# Designing a minibinder for an ImmA/IrrE family metallo-endopeptidase

The target is an ImmA/IrrE family metallo-endopeptidase from Bacillus methanolicus.

Target sequence: MKITYTQTYLEDFISNLYKNLGILKPDQISEDNIATKLGILFFRENGPPSHIRVCGVDAIYVDARDSPKKQREQFFHELCHVLRHVGNQSIIPLSLREWQEIDARRFTKCAAIPFEMVKDWDLRNDNIIQKASDTFCVTEELCKERLLQIRNRIYFNKLIC

Starting binder: MAEEIRRLRRSLTAAAERDPNITITVTTSSDDGEVTKRYVFRYQGKTAALYLSDDDARLEELD

In silico complex, binder last:
């Protein structure tokens, strides 16, 4: 039985990124390794997450007070801004800023749990949320949202194919 | 922008104390009474300079 899943443009971006970084399995997802390979400075410090993108120098900050799972989500959120968003955040229009935050929330879910890494999972399993949270080191809330997104997209593709 | 660069200087200075692969050198200059500190750091093969004074902060990638 073949599962039909057509990746979104954002998922294709992440798949290409991970391929170039040699990330094929969940245990290969490492904030420090991703940052190092991309030439991005990475700091765990007390305070709200943020990023810097100035004159060819990129940096990501995550909140050291938060759990490792929340820090991973913060890392991917800020990584999206560094990789995909241009312009000075303090002077861009509000509607563009809002779009960038929507993009970052979507990026975080897709980068944390790539479809290719769960394509053989039984998503109906009672413990699937906890299994994903432990496997990908992200919160159960994110896992619930991402796995539902994947299930819904599989169902949609069956309707149109 | 200026506050982000000042934070970056602080973060890199702290990281250099813990990581021997991060080096920072500081030089101080004065022009018409304005003191500017130039922080040159190297991290992961990248070299950059941060210029900080009371009124200004800027960053320049070096090659």
């Amino acid at each position: 039985m073949k599962i039909t899943y057509t990746q979104t443009y954002l998922e294709d971006f992440i798949s290409n990124l991970y391929k170039n970084l040699g990330i094929l399995k969940p245990d290969q997802i490492s904030e420090d390794n991703i940052a190092t390979k991309l030439g991005i400075l990475f700091f765990r410090e007390n305070g709200p997450p943020s990023h810097i993108r100035v004159c060819g120098v990129d940096a990501i900050y995550v909140d050291a007070r938060d759990s490792p799972k929340k820090q991973r989500e913060q890392f991917f959120h800020e990584l999206c801004h560094v990789l995909r968003h241009v312009g000075n955040q303090s002077i861009i229009p509000l509607s563009l800023r809002e779009w960038q935050e929507i993009d970052a929330r979507r990026f975080t879910k897709c980068a944390a749990i790539p479809f290719e890494m769960v394509k053989d999972w039984d998503l109906r399993n009672d413990n699937i949320i906890q299994k994903a949270s432990d496997t990908f080191c992200v919160t159960e809330e994110l896992c619930k949202e991402r796995l539902l997104q994947i299930r819904n997209r599989i169902y949609f593709n069956k309707l149109i194919c | 922008m200026a506050e982000e660069i000042r934070r970056l200087r602080r973060s890199l200075t702290a990281a250099a104390e813990r990581d021997p692969n991060i080096t920072i050198t500081v030089t101080t200059s004065s022009d018409d009474g304005e003191v500017t500190k130039r922080y040159v750091f190297r991290y992961q093969g990248k070299t950059a300079a941060l210029y900080l004074s009371d009124d200004d902060a800027r960053l320049e990638e070096l090659d």

All structures and binding effects here are computed, not measured, and may be mistaken.

## Trial 1

Problem: The starting binder is the first reference, the design to beat. What happens when it takes the swaps L8E and F41W?

Solution: Predicted binding is far weaker, and no reliable pose emerges. Binder L8, in helix 1, rests on target F43, while binder F41, in strand 2, has no lasting contact. Burying a charge against an aromatic ring is probably costly, though the tryptophan may contribute.

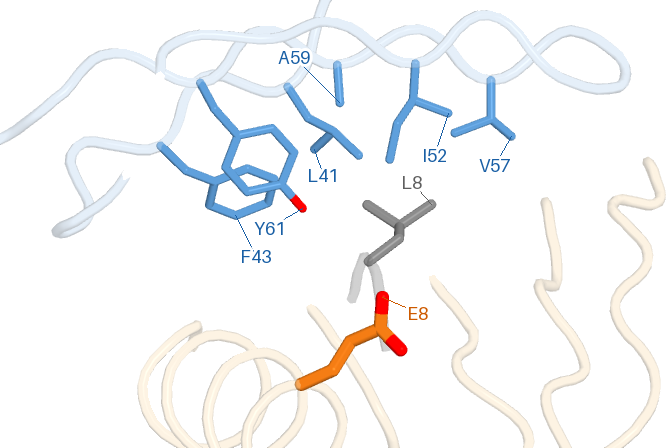
L8E overlaid on the earlier pose near target F43 and I52, with the old side chain gray, the new one orange and target residues blue. These views use one predicted model apiece and draw its polar contacts as dashes; the description keeps to bonds found in a majority of the models.

## Trial 2

Problem: How does the binder fare with E4I, Q44G and E61D?

Solution: The modelled interface improves, and this becomes the reference. Isoleucine keeps binder position 4 against target I52, plausibly a good hydrophobic match. The binder's loop at position 44 gives up its hydrogen bond to target T36, and D61 only grazes target G56 and C55. Binder F41 now reaches target V57. No single swap can be credited.

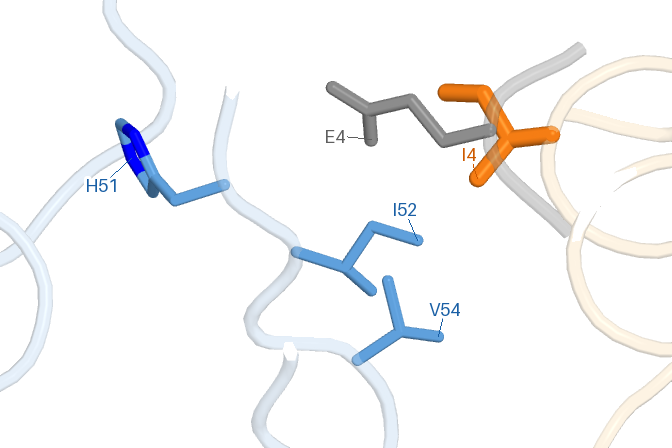
E4I beside target H51, I52 and V54.

## Trial 3

Problem: What comes of Y43L in strand 2 and D56T in a loop?

Solution: The variant scores below the reference. Leucine lies against target L41 as tyrosine does, and binder position 56 stays out of contact. Binder K46 loses its hydrogen bond to the backbone of target G39, which may matter, but the cause is unclear.

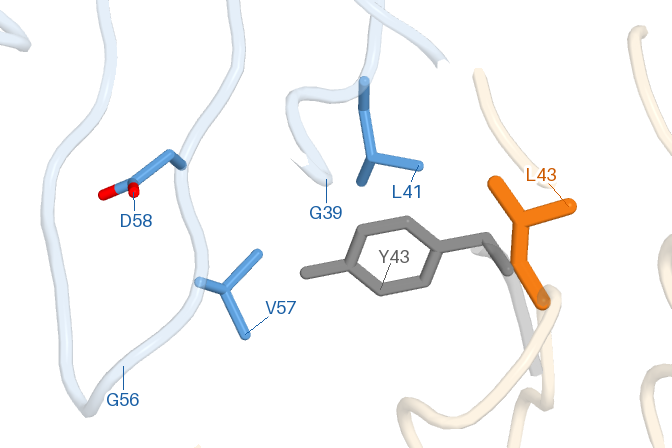
Y43L near target G39, L41 and V57.

## Trial 4

Problem: What do I4D, Y39F and K46R do together?

Solution: Predicted binding is stronger, and all three are carried forward. Binder D4 still meets target I52, so this position need not be hydrophobic. Neither F39 nor R46 of the binder holds a contact, and the bond to target G39 goes.

Binder I5 and L8 gain target V54, and R7 gains a hydrogen bond to target S50. Meanwhile binder M1 leaves target V54, F41 leaves V57 and Y43 leaves L41. Better seating of helix 1 may outweigh these losses.

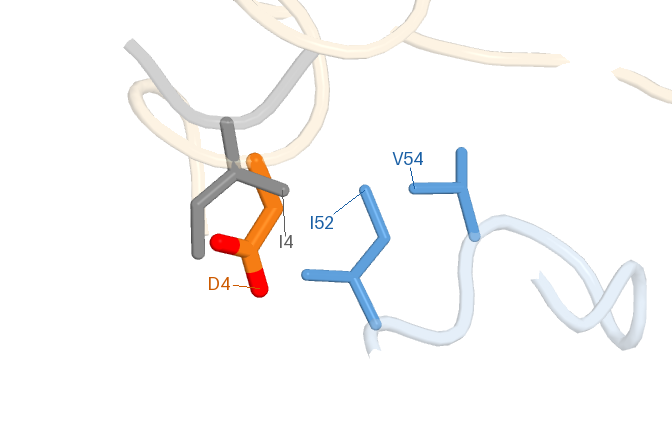
I4D next to target I52 and V54.

## Trial 5

Problem: Where do R7Y, S11K and F41I leave the design?

Solution: It scores far below the reference, with no dependable pose. In the reference, binder R7 forms a salt bridge with target E45, hydrogen-bonds to S50 and leans on Y61. Binder S11 fits against target F43 and Y61, hydrogen-bonding to E45 and Y61. Tyrosine lacks the charge and lysine is probably too long for the serine's space. Binder F41, which touches target L41, changes too, so blame is uncertain.

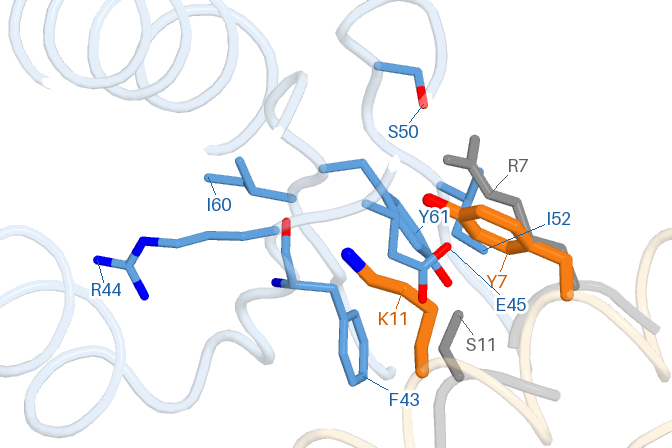
S11K and R7Y overlaid on the earlier pose near target E45, S50 and Y61.

## Trial 6

Problem: How does helix 1 respond to D4P, L8D and L12I?

Solution: The modelled interface deteriorates sharply, leaving no trustworthy pose. Binder L8 and L12 normally cover target F43, V54 and L41. Aspartate brings charge to this hydrophobic patch, isoleucine changes the shape that meets it, and proline could disturb the helix near target I52.

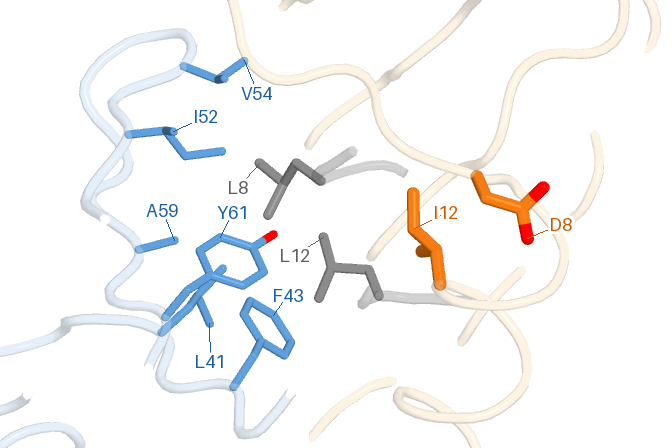
L8D and L12I overlaid on the earlier pose near target L41, F43 and V54.

## Trial 7

Problem: What is the effect of R7V, L8V and L12M?

Solution: Predicted binding is much weaker, and the binder cannot be placed with confidence. Valine at binder position 7 cannot pair with target E45 or S50. Positions 8 and 12 remain hydrophobic, but the shorter valine and more flexible methionine may fit target F43 less well.

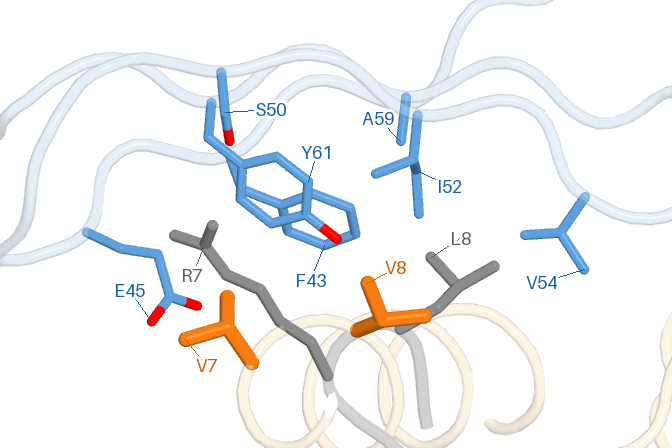
L8V and R7V near target F43, E45 and Y61.

## Trial 8

Problem: What follows from Y43K in strand 2 and L50A in strand 3?

Solution: This pair scores far below the reference. Binder Y43 sits on target V57 and L50 brushes C55 and V57, but neither replacement keeps a contact. The pose moves, pulling binder L8 off target F43 and L59 off V57. Hydrophobic support from the strands may help hold the helix in place.

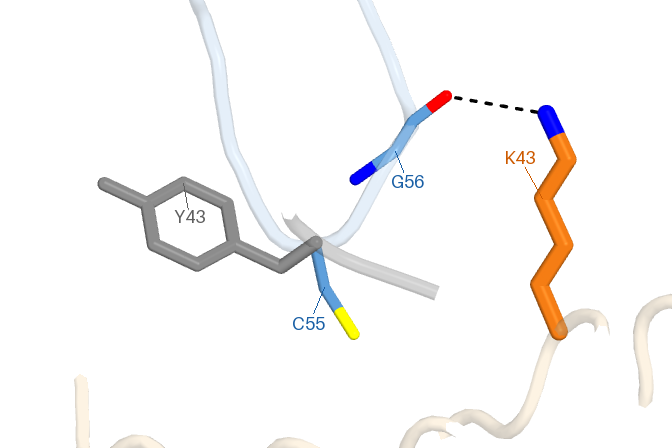
Y43K near target C55 and G56, with the old binder overlaid on the new pose.

## Trial 9

Problem: How do I24L in strand 1 and L59Y in strand 4 compare with the reference?

Solution: Predicted binding is essentially unchanged, and the reference stays. Binder position 24 remains out of contact, and Y59 rests on target V57 as leucine does, suggesting room for a ring.

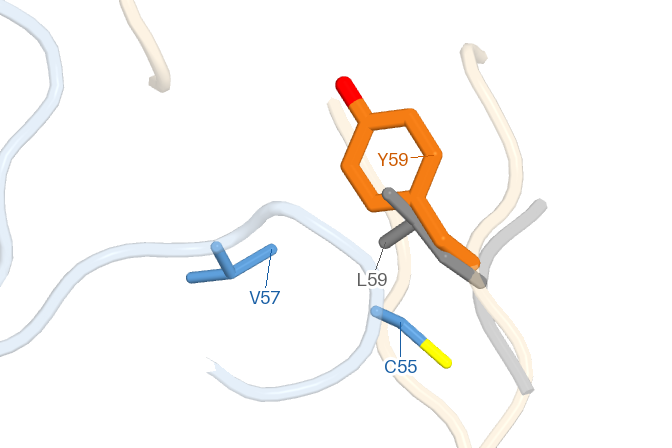
L59Y beside target C55 and V57.

## Trial 10

Problem: What happens with R7M, S11I and F41I?

Solution: The modelled interface deteriorates greatly, and no convincing pose is found. Nonpolar side chains at binder positions 7 and 11 cannot reproduce the bonds to target E45, S50 and Y61. That is a likely cause, but F41I is present here as in trial 5, so its share is unknown.

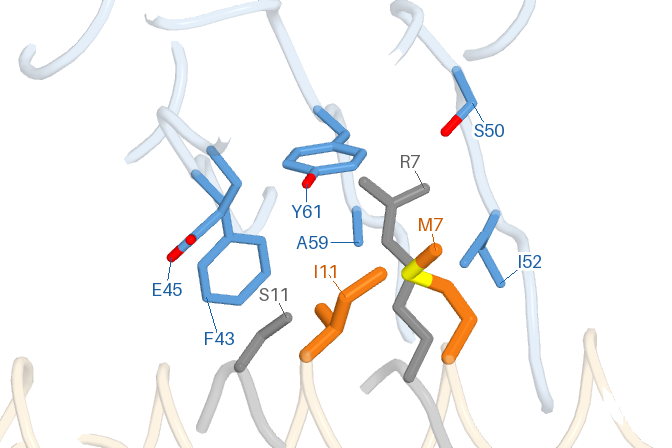
S11I and R7M near target E45, S50 and Y61.

## Trial 11

Problem: How does the design do with D4L, L8F and Y43L?

Solution: It scores far below the reference. Binder L4 keeps target I52, L43 touches target L41 and V57, and F8 spreads over target L41, F43, I52, V54 and A59. Yet the pose shifts: binder I5 loses target V54, L12 loses F43 and L59 loses V57. The larger ring may displace its neighbours, and new bonds to the backbone of target P48 and C55 evidently do not compensate.

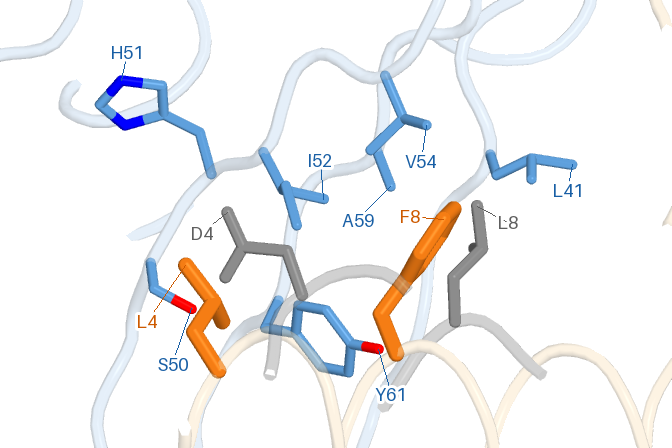
L8F and D4L near target I52, V54 and A59.

## Trial 12

Problem: What results from I5M, R7V and L8I in helix 1?

Solution: Predicted binding is far weaker, without a reliable pose. Binder position 7 again loses the charge that pairs with target E45. The other swaps reshape the side chains covering target V54 and F43, and their separate effects cannot be told apart.

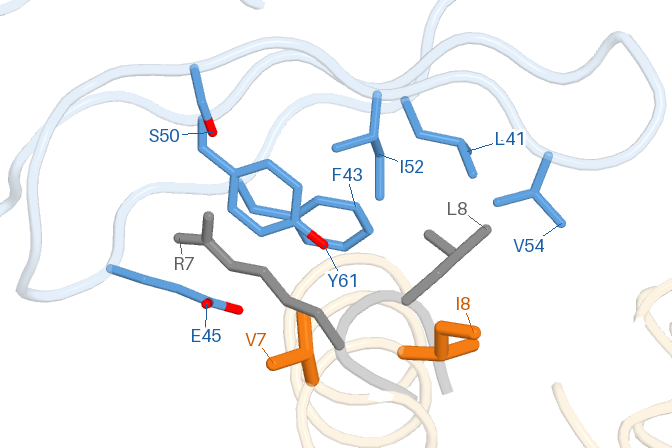
L8I and R7V overlaid on the earlier pose near target F43, E45 and V54.

## Trial 13

Problem: What do T27P, T36V and F41L do in strands 1 and 2?

Solution: The variant scores about level with the reference and is not kept. Binder positions 27 and 36 make no lasting contact. Leucine at binder position 41 only skims target L41 and V57, while binder G44 gains a backbone hydrogen bond with target T36. The phenylalanine ring appears dispensable here.

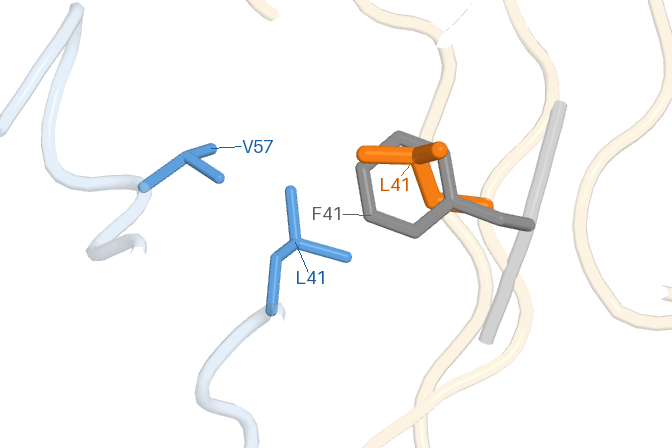
Binder F41L near target L41 and V57.

## Trial 14

Problem: What comes of pairing Y43L with L59Y?

Solution: The modelled interface holds steady, so the reference remains. Binder L43 trades target V57 for G39, I40 and L41, while Y59 stays on V57. One nonpolar contact seems to stand in for another.

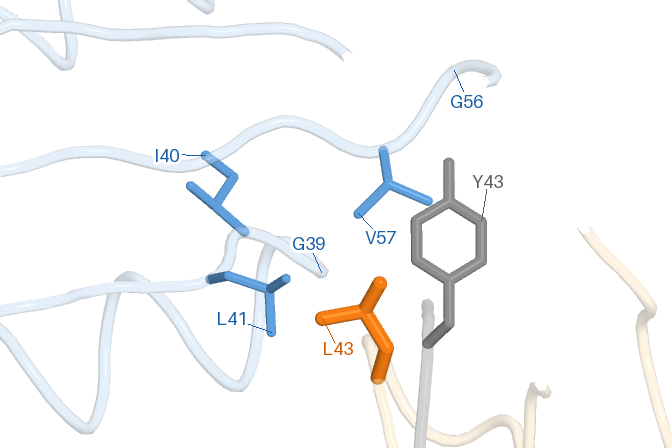
Y43L beside target G39, I40 and L41.

## Trial 15

Problem: How does the binder fare with L50I and L59P?

Solution: Predicted binding is much weaker. Binder I50 settles onto target V57, but P59 loses that contact, and binder L8 slides from target V54 to V57. Proline lacks a backbone NH and may distort strand 4, though it is not tested alone.

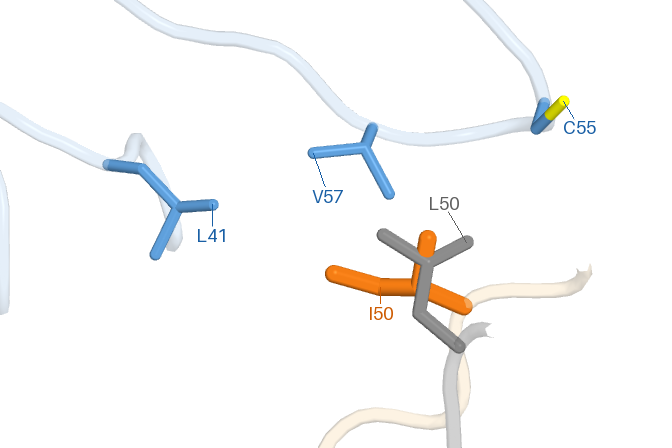
L50I near target L41, C55 and V57.

## Trial 16

Problem: What is the effect of V35T and Y43L in strand 2?

Solution: The design scores above the reference and replaces it. Binder L43 keeps target V57 and adds G39, while position 35 stays out of contact. Y43L also appears in variants that score level or lower, so any benefit seems to depend on the accompanying swaps.

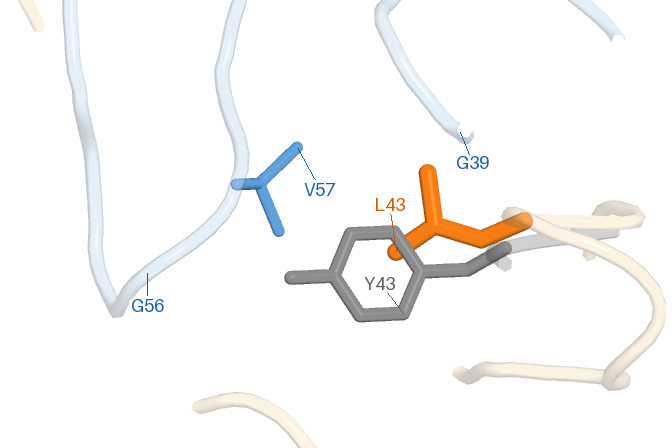
Y43L beside target G39, G56 and V57.

## Trial 17

Problem: Where do L12E and L59Y leave the design?

Solution: The modelled interface deteriorates severely, with no dependable pose. Binder L12 normally lies on target L41 and F43, a poor setting for a charge. Since L59Y, beside target V57, is tolerated in trials 9 and 14, glutamate is the likelier cause.

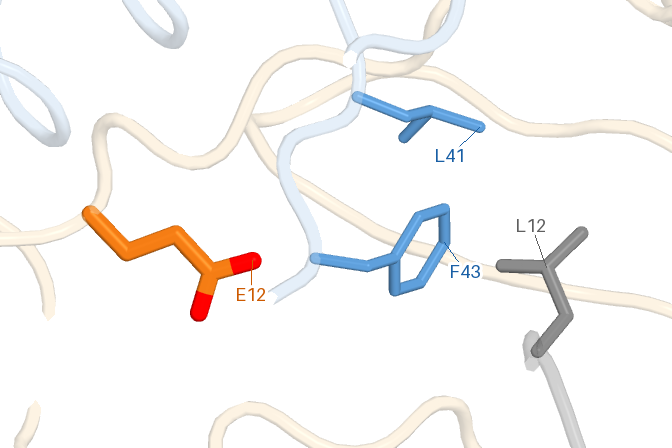
L12E overlaid on the earlier pose near target L41 and F43.

## What the target wants

The best design comes from trial 16 and scores far above the start, with a confidently modelled interface. It carries E4D, V35T, Y39F, Y43L, Q44G, K46R and E61D.

Final binder: MAEDIRRLRRSLTAAAERDPNITITVTTSSDDGETTKRFVFRLGGRTAALYLSDDDARLEDLD

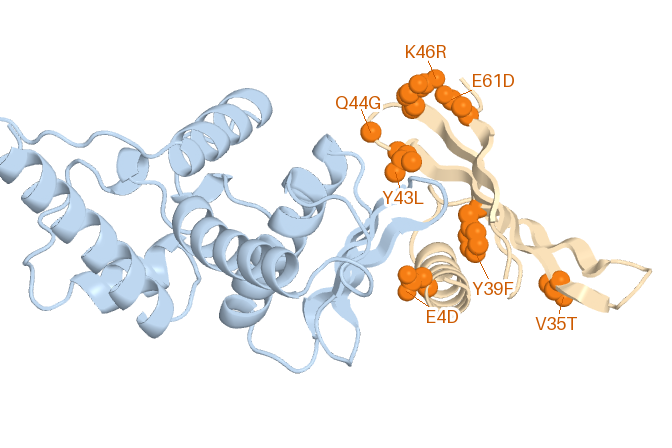
The final complex, with the target pale blue, the binder pale orange and side chains that differ from the start as orange spheres.

The predictions favor a binder whose helix 1 combines hydrophobic packing with a polar anchor. Binder L8 and L12 cover target L41, F43 and V54, helped by I5. The long, positive R7 and the small, polar S11 engage target E45 and Y61, with R7 also reaching S50. Every variant altering binder position 7, 8, 11 or 12 scores far lower, although each carries several swaps.

The edges look more forgiving. Binder position 4 accepts aspartate or isoleucine against target I52. Positions 41, 43 and 59 suit leucine or an aromatic side chain, facing target L41, G39 and V57.

The predictions disfavor charge at binder positions 8, 12 and 43, a ring at 8, loss of the polar pair at 7 and 11, and proline at 59. Extra contacts appear to offer little when they unseat the helix.